# Nanobody mutations against a CSD domain-containing protein

Target, a cold-shock domain (CSD)-containing protein: MPTGTIARLLIDKGFGFIRDESGIEHFFHRSAVRGAVFELLREGQRVEFTSEDSTKGPRAGDVRLIES

Starting nanobody: EVQLVESGGGLVKPGGSLRLSCAASGFTVSKYITAWFRQAPGKEREFVSAIYRSGTTYYADSVKGRFTISRDNAKNSLYLQMNSLRAEDTAVYYCAALINPRGSPYGPLEFVWGQGTLVTVSS

The predicted pose of the binder on its target:
């Protein structure tokens, strides 16, 4: 499973970005969050995720916090 | 096994106060993100408050200044002090902990939920 860090979070708009260990940013919508809820996410938290290519760049799915 | 048991709910008049308790077993409260959620009839479960491992606290806008989350590490318990209660605070309140369901210190975290305690705010 790819891992990364929440790099930017726009809680009011319902989306954010994960920076993976290669420095690539992956977009995620609040609907991709699993286990936790979007409102508990904060920038700097470690996550695991799935990623897919899209015409707008990498998009993350199944975003889960991996450290409390 | 991991277990959360809420207590302290009841009937209270508007403007009143209640203190909810959540006794945790099978894990150490201070090592995880722990939170209160609530669910009013016909509505989705909503975030109320959380306390992080660091002790940093967060609140939904609708409860800021009225509710206070805390924990007692010696009793392995989480609390929600609710002041200035309003009719719209009527809900079943759930204690939750964000843990690895397999007991590993690493890997994906999910909420474990208590059974809930009913809070009714009514004249």

Residues are numbered sequentially along each chain, not by an antibody scheme, and all mutations were in the nanobody. The structures and binding effects described here came from prediction rather than measurement.

The site included a largely nonpolar target patch (Gly35, Ala36, Val37 and Leu40), nearby Arg42, and the target's C-terminal stretch from Arg64 to Ser68. The nanobody's CDR3 loop bridged the patch and that stretch, while CDR2 met target Arg42. Each step modified the template, meaning the best design so far.

## CDR3 at the C-terminal stretch

Step 1 put histidine in place of Ile33, whose backbone hydrogen-bonded to target Ser68, and glutamate in place of Leu109, which shared a backbone hydrogen bond with target Leu65 and lay along residues 65–68. The pair was predicted to destabilize the complex. No reliable binding pose emerged, possibly because a charge suited the nonpolar target Leu65 and Ile66 poorly.

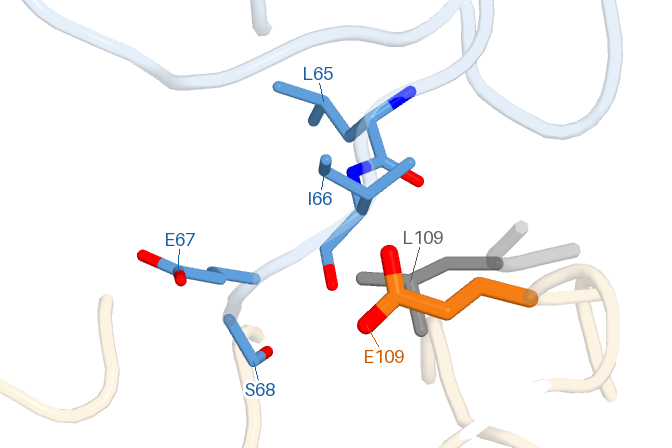
Glutamate (orange) in place of Leu109 (gray), overlaid on the template's pose, with target Leu65 to Ser68 in blue. Only one of the repeated predictions is pictured each time, with dashes for its possible hydrogen bonds; the description keeps to bonds found in a majority of the models.

Step 2 tried arginine in place of Leu109 and glycine in place of Glu110, which touched target Gly35 and formed a salt bridge with target Arg64. The prediction was a less stable complex. The pose was uncertain, so the added charge and missing salt bridge remained only candidate causes.

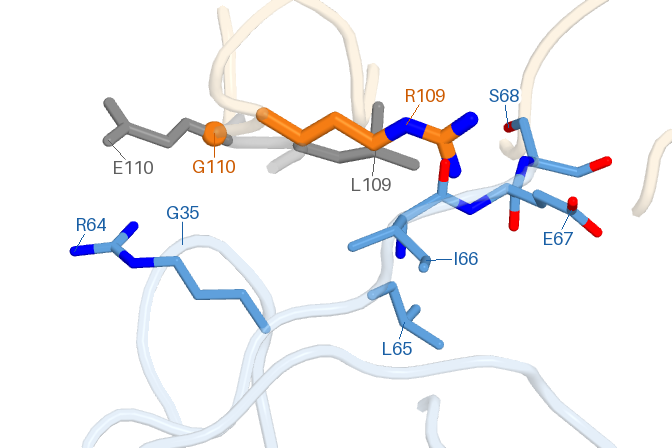
Arginine and glycine in place of Leu109 and Glu110, overlaid on the template's pose beside target Gly35 and Arg64 to Ser68.

In step 3, phenylalanine in place of Leu109 was the only mutation, facing the same target stretch. It was predicted to destabilize the complex and gave no dependable pose. The ring may have fitted poorly in the loop as it then stood.

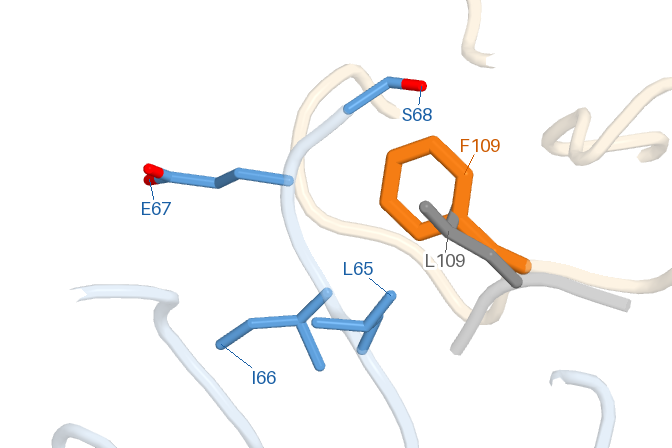
Phenylalanine in place of Leu109, overlaid on the template's pose beside target Leu65 to Ser68.

## The nonpolar patch and its neighbors

Step 4 placed leucine in place of Phe111, which shared a backbone hydrogen bond with target Gly35 and rested against target Ala36, Val37 and Leu40. This was predicted to stabilize the complex, and Leu111 entered the template. Leucine kept the same contacts, so these did not explain the gain; a smaller side chain may have settled more easily.

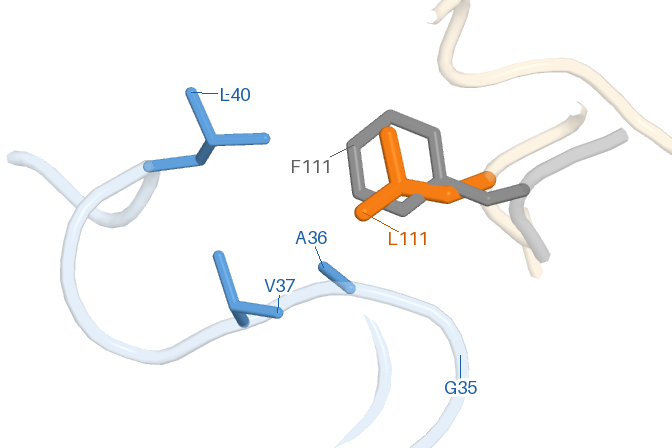
Leucine in place of Phe111, with target Gly35, Ala36, Val37 and Leu40.

Step 5 combined proline in place of Glu110, the partner of target Arg64, with phenylalanine in place of Leu111 on the patch. Strong destabilization was predicted, with no reliable pose. Undoing step 4 probably contributed, and proline may have distorted the backbone beside the bond to target Gly35.

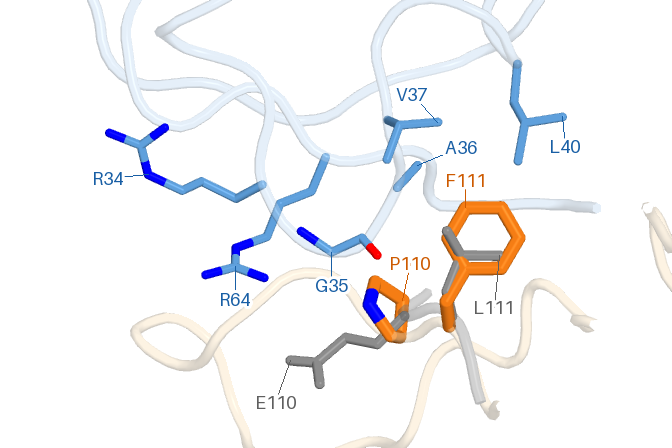
Proline and phenylalanine in place of Glu110 and Leu111, overlaid on the template's pose near target Gly35 to Val37, Leu40 and Arg64.

Step 6 introduced serine in place of Tyr32, which grazed target Ser68, and asparagine in place of Leu98, which contacted target Ala36 and Leu65. Together they were predicted to destabilize the complex greatly, and the pose was unresolved. A polar amide between nonpolar partners was a plausible cause, though it was not tested alone.

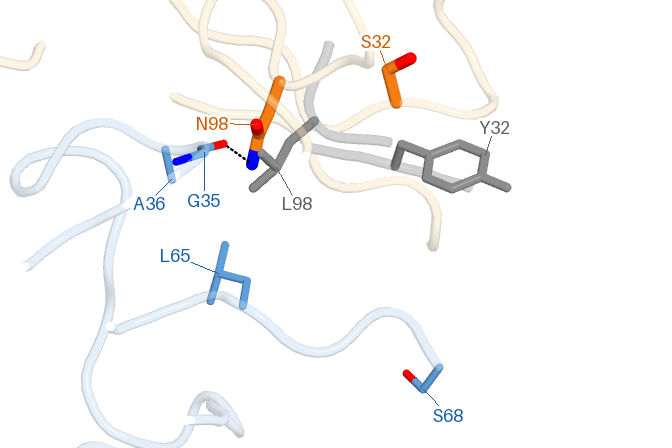
Asparagine and serine in place of Leu98 and Tyr32, with target Gly35, Ala36, Leu65 and Ser68.

Step 7 used tyrosine in place of Leu109, along the target's C-terminal stretch, and arginine in place of Leu111, on the patch. The modelled complex was far less stable and had no trustworthy pose. Bringing a hydroxyl and a charge onto nonpolar surfaces may have been costly.

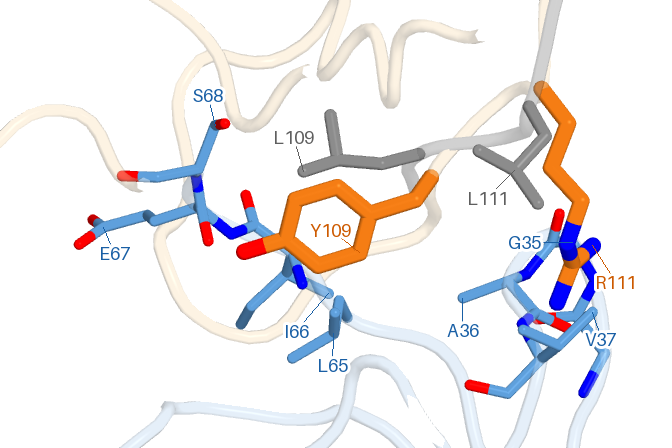
Tyrosine and arginine in place of Leu109 and Leu111, overlaid on the template's pose near target Gly35 to Val37 and Leu65 to Ser68.

Step 8 paired leucine in place of Tyr32, at the edge of target Ser68, with phenylalanine in place of Leu109, beside target Leu65 to Ser68. This was predicted to destabilize the complex severely. With no dependable pose the cause stayed open, although the direction matched step 3.

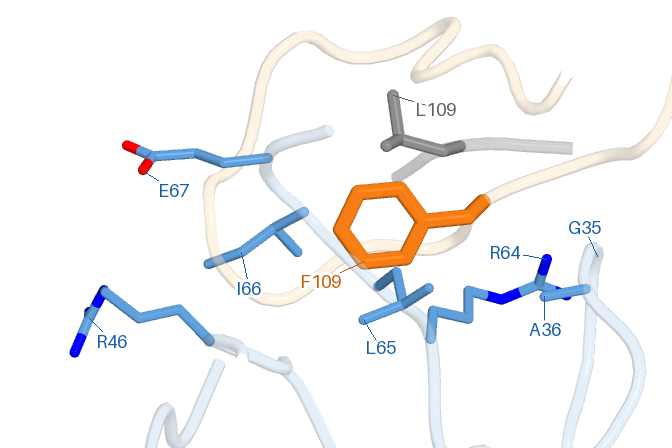
Phenylalanine in place of Leu109, overlaid on the template's pose near target Gly35, Ala36 and Arg64 to Glu67.

## CDR3 along target Arg64 to Glu67

Step 9 put glycine in place of Tyr106, which had no consistent target contact, and alanine in place of Gly107, which brushed target Leu65 and Ile66. The pair was predicted to stabilize the complex and was kept. Both new residues formed backbone-to-backbone hydrogen bonds with target Glu67, which nanobody Asn100 now also touched and hydrogen-bonded. Nanobody Arg53 and Glu110 lost their packing against target Ser68 and Gly35, respectively. Moving the glycine probably let the loop turn its backbone toward the target.

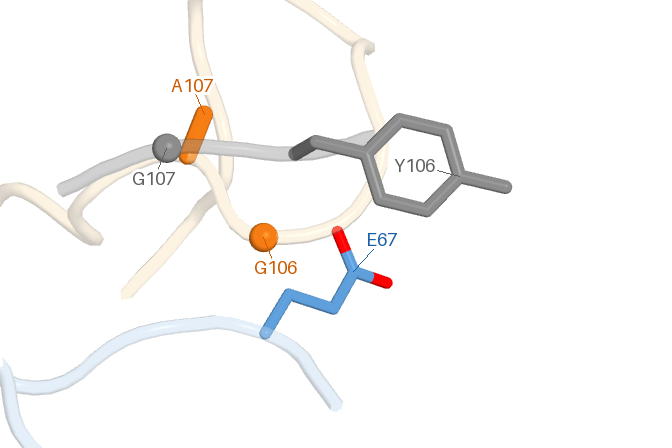
Glycine and alanine in place of Tyr106 and Gly107, with target Glu67.

Step 10 tested serine in place of Leu109, which now covered target Leu65, Ile66 and Glu67. A large destabilization was predicted. The backbone bond to target Leu65 survived, but the side-chain packing vanished, as did the hydrogen bond from nanobody Asn100 to target Glu67. A new contact between nanobody Pro108 and target Glu48 did not compensate. Position 109 apparently needed nonpolar bulk as well as its backbone bond.

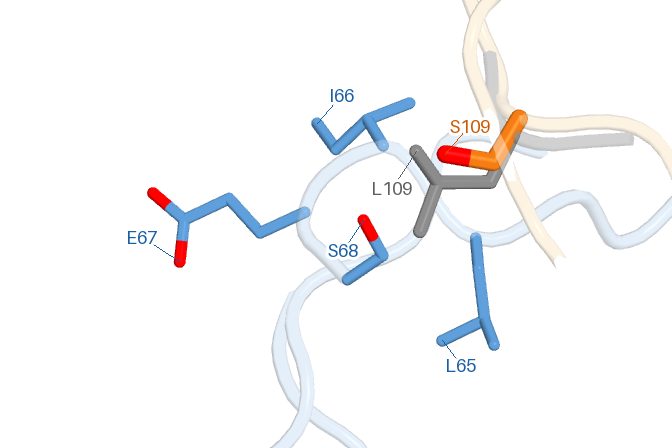
Serine in place of Leu109, with target Leu65 to Ser68.

Step 11 brought serine in place of Asn100, a partner of target Glu67, and valine in place of Pro108, which leaned on target Arg64. These mutations were predicted to stabilize the complex, and both joined the template. Ser100 kept the hydrogen bond, Val108 reached target Glu48 as well as Arg64, and nanobody Pro105 met target Ser68. The loop may have seated better, but neither mutation could be credited separately.

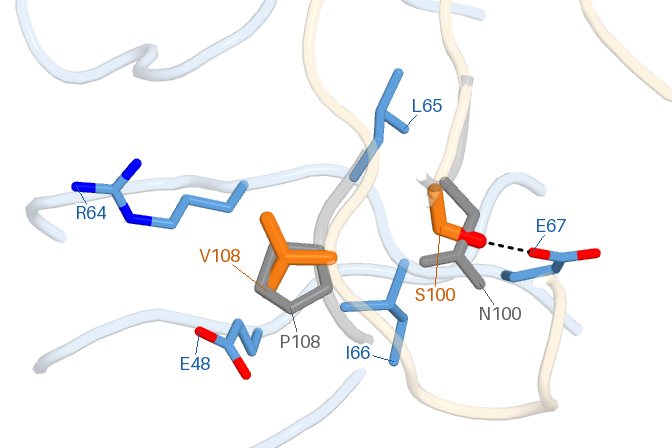
Serine and valine in place of Asn100 and Pro108, with target Glu48 and Arg64 to Glu67.

Step 12 combined serine in place of Tyr32, now just grazing target Glu67, with phenylalanine in place of Leu109, against target Leu65 to Glu67. The computed complex was more stable, so both were carried forward. Phe109 retained leucine's contacts, while Ser32 made no lasting ones. Nanobody Ala35 reached target Leu40 and nanobody Arg53 formed a salt bridge with target Glu67, although Val108 left target Glu48 and Glu110 lost its bridge to target Arg64. Given steps 3 and 8, the ring's fit probably depended on the remodelled CDR3, on Ser32, or on both.

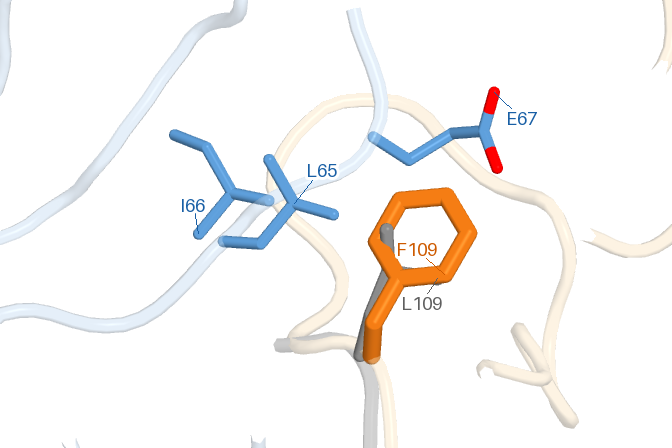
Phenylalanine in place of Leu109, with target Leu65, Ile66 and Glu67.

In step 13, glycine in place of Phe109 removed the side chain lying on target Leu65 to Glu67. It was predicted to destabilize the complex sharply, leaving no reliable pose. As with serine, lost packing was the likely reason, perhaps compounded by a looser backbone.

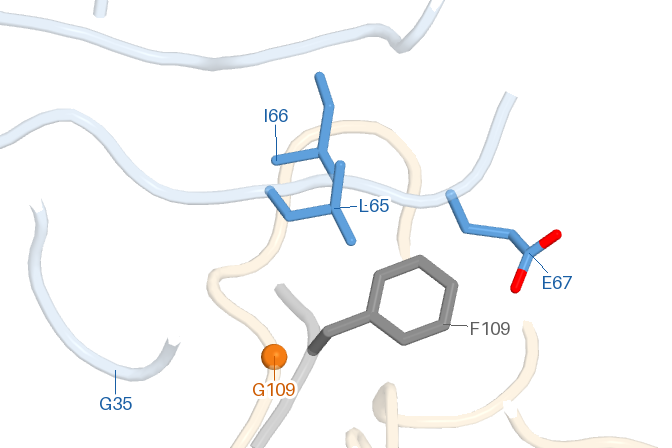
Glycine in place of Phe109, overlaid on the template's pose near target Gly35 and Leu65 to Glu67.

## CDR2 and CDR3 across the site

Step 14 set tyrosine in place of Arg53, the salt-bridge partner of target Glu67, and phenylalanine in place of Leu111, which bonded to target Gly35 and touched target Ala36. The prediction was a strongly destabilized complex. Tyr53 found no steady partner, and Phe111 touched target Gly35 to Val37 but lost the backbone bond. The missing polar interactions seemingly outweighed new packing by nanobody Pro101 on target Glu67 and nanobody Trp113 on target Val37.

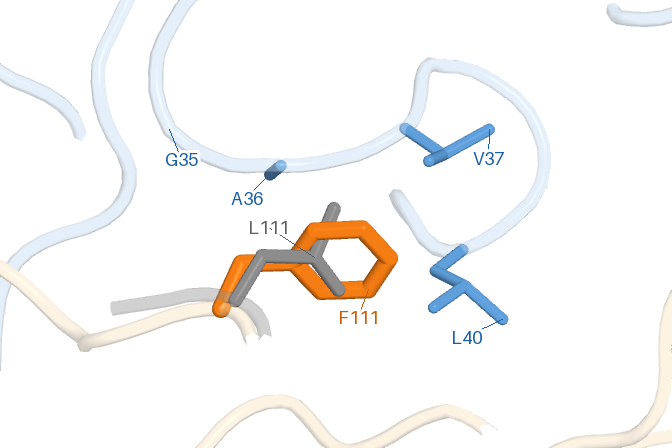
Phenylalanine in place of Leu111, with target Gly35, Ala36, Val37 and Leu40.

Step 15 put glutamate in place of Tyr52, which hydrogen-bonded to the backbone of target Leu40 and lay against target Arg42, and glutamine in place of Glu110, which only brushed target Gly35. Predicted stability was essentially unchanged, and the template was retained. Glu52 formed a salt bridge with target Arg42, perhaps offsetting tyrosine's lost contacts, while Gln110 remained peripheral.

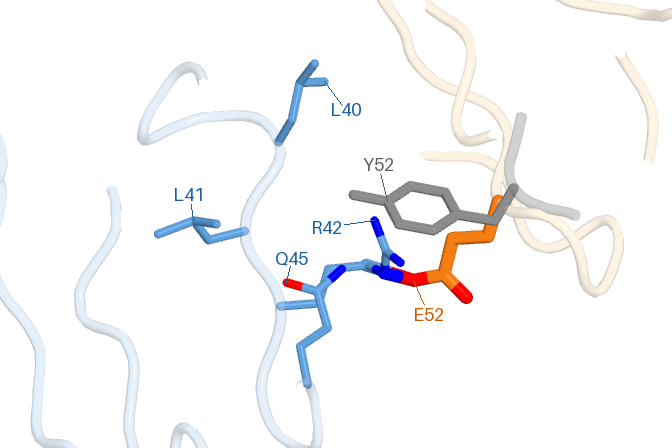
Glutamate in place of Tyr52, with target Leu40, Leu41, Arg42 and Gln45.

Step 16 tried tryptophan in place of Tyr58, against target Arg42, and methionine in place of Phe109, along target Leu65 to Glu67. The pair was predicted to destabilize the complex. Trp58 still met target Arg42, and Met109 kept the backbone bond and nonpolar contacts but no longer reached target Glu67. Nanobody Val108 regained target Glu48, and Leu111 took over from Ala35 against target Leu40. Reduced coverage at position 109 may have mattered, although tryptophan could also have been responsible.

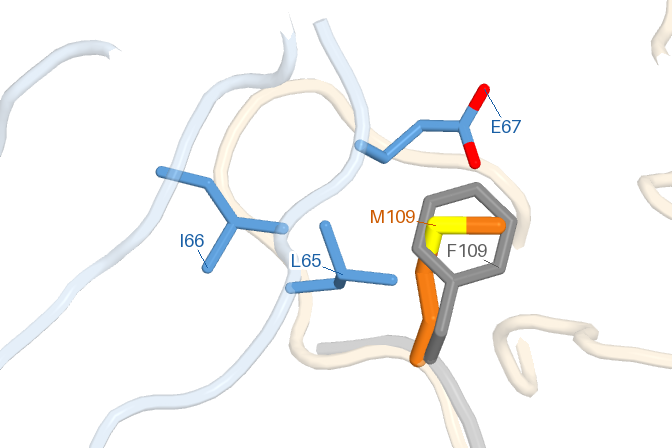
Methionine in place of Phe109, with target Leu65, Ile66 and Glu67.

## The whole interface

The best design came from step 12 and was predicted to form a far more stable complex than the starting nanobody. It carried Ser32, Ser100, Gly106, Ala107, Val108, Phe109 and Leu111.

Its sequence: EVQLVESGGGLVKPGGSLRLSCAASGFTVSKSITAWFRQAPGKEREFVSAIYRSGTTYYADSVKGRFTISRDNAKNSLYLQMNSLRAEDTAVYYCAALISPRGSPGAVFELVWGQGTLVTVSS

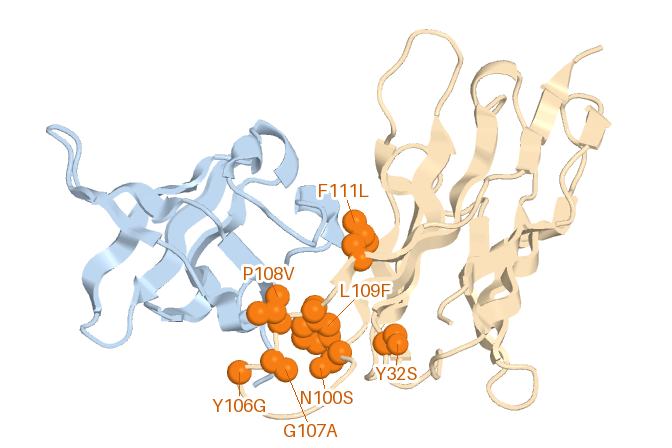
The final complex, with the target pale blue, the nanobody pale orange and side chains that differ from the start as orange spheres.

The predictions favored a CDR3 that paired its backbone with the target's: positions 106 and 107 with target Glu67, 109 with target Leu65, and 111 with target Gly35. They preferred glycine and alanine together at 106 and 107, serine and valine together at 100 and 108, and leucine over phenylalanine at 111. Position 109 called for a substantial nonpolar side chain, leucine in the early templates and phenylalanine once the loop and position 32 had changed.

Around that core, the favored design covered the target's nonpolar patch with nanobody Phe37, Phe47 and Leu98, and offered Arg53 and Ser100 to target Glu67. Nanobody Tyr52 and Tyr58 met target Arg42, with glutamate at 52 tolerated alongside Gln110. The predictions argued most directly against serine or glycine at 109. Charges at 109 or 111, asparagine at 98, proline or glycine at 110, and loss of Arg53 were also disfavored, though only as parts of paired mutations.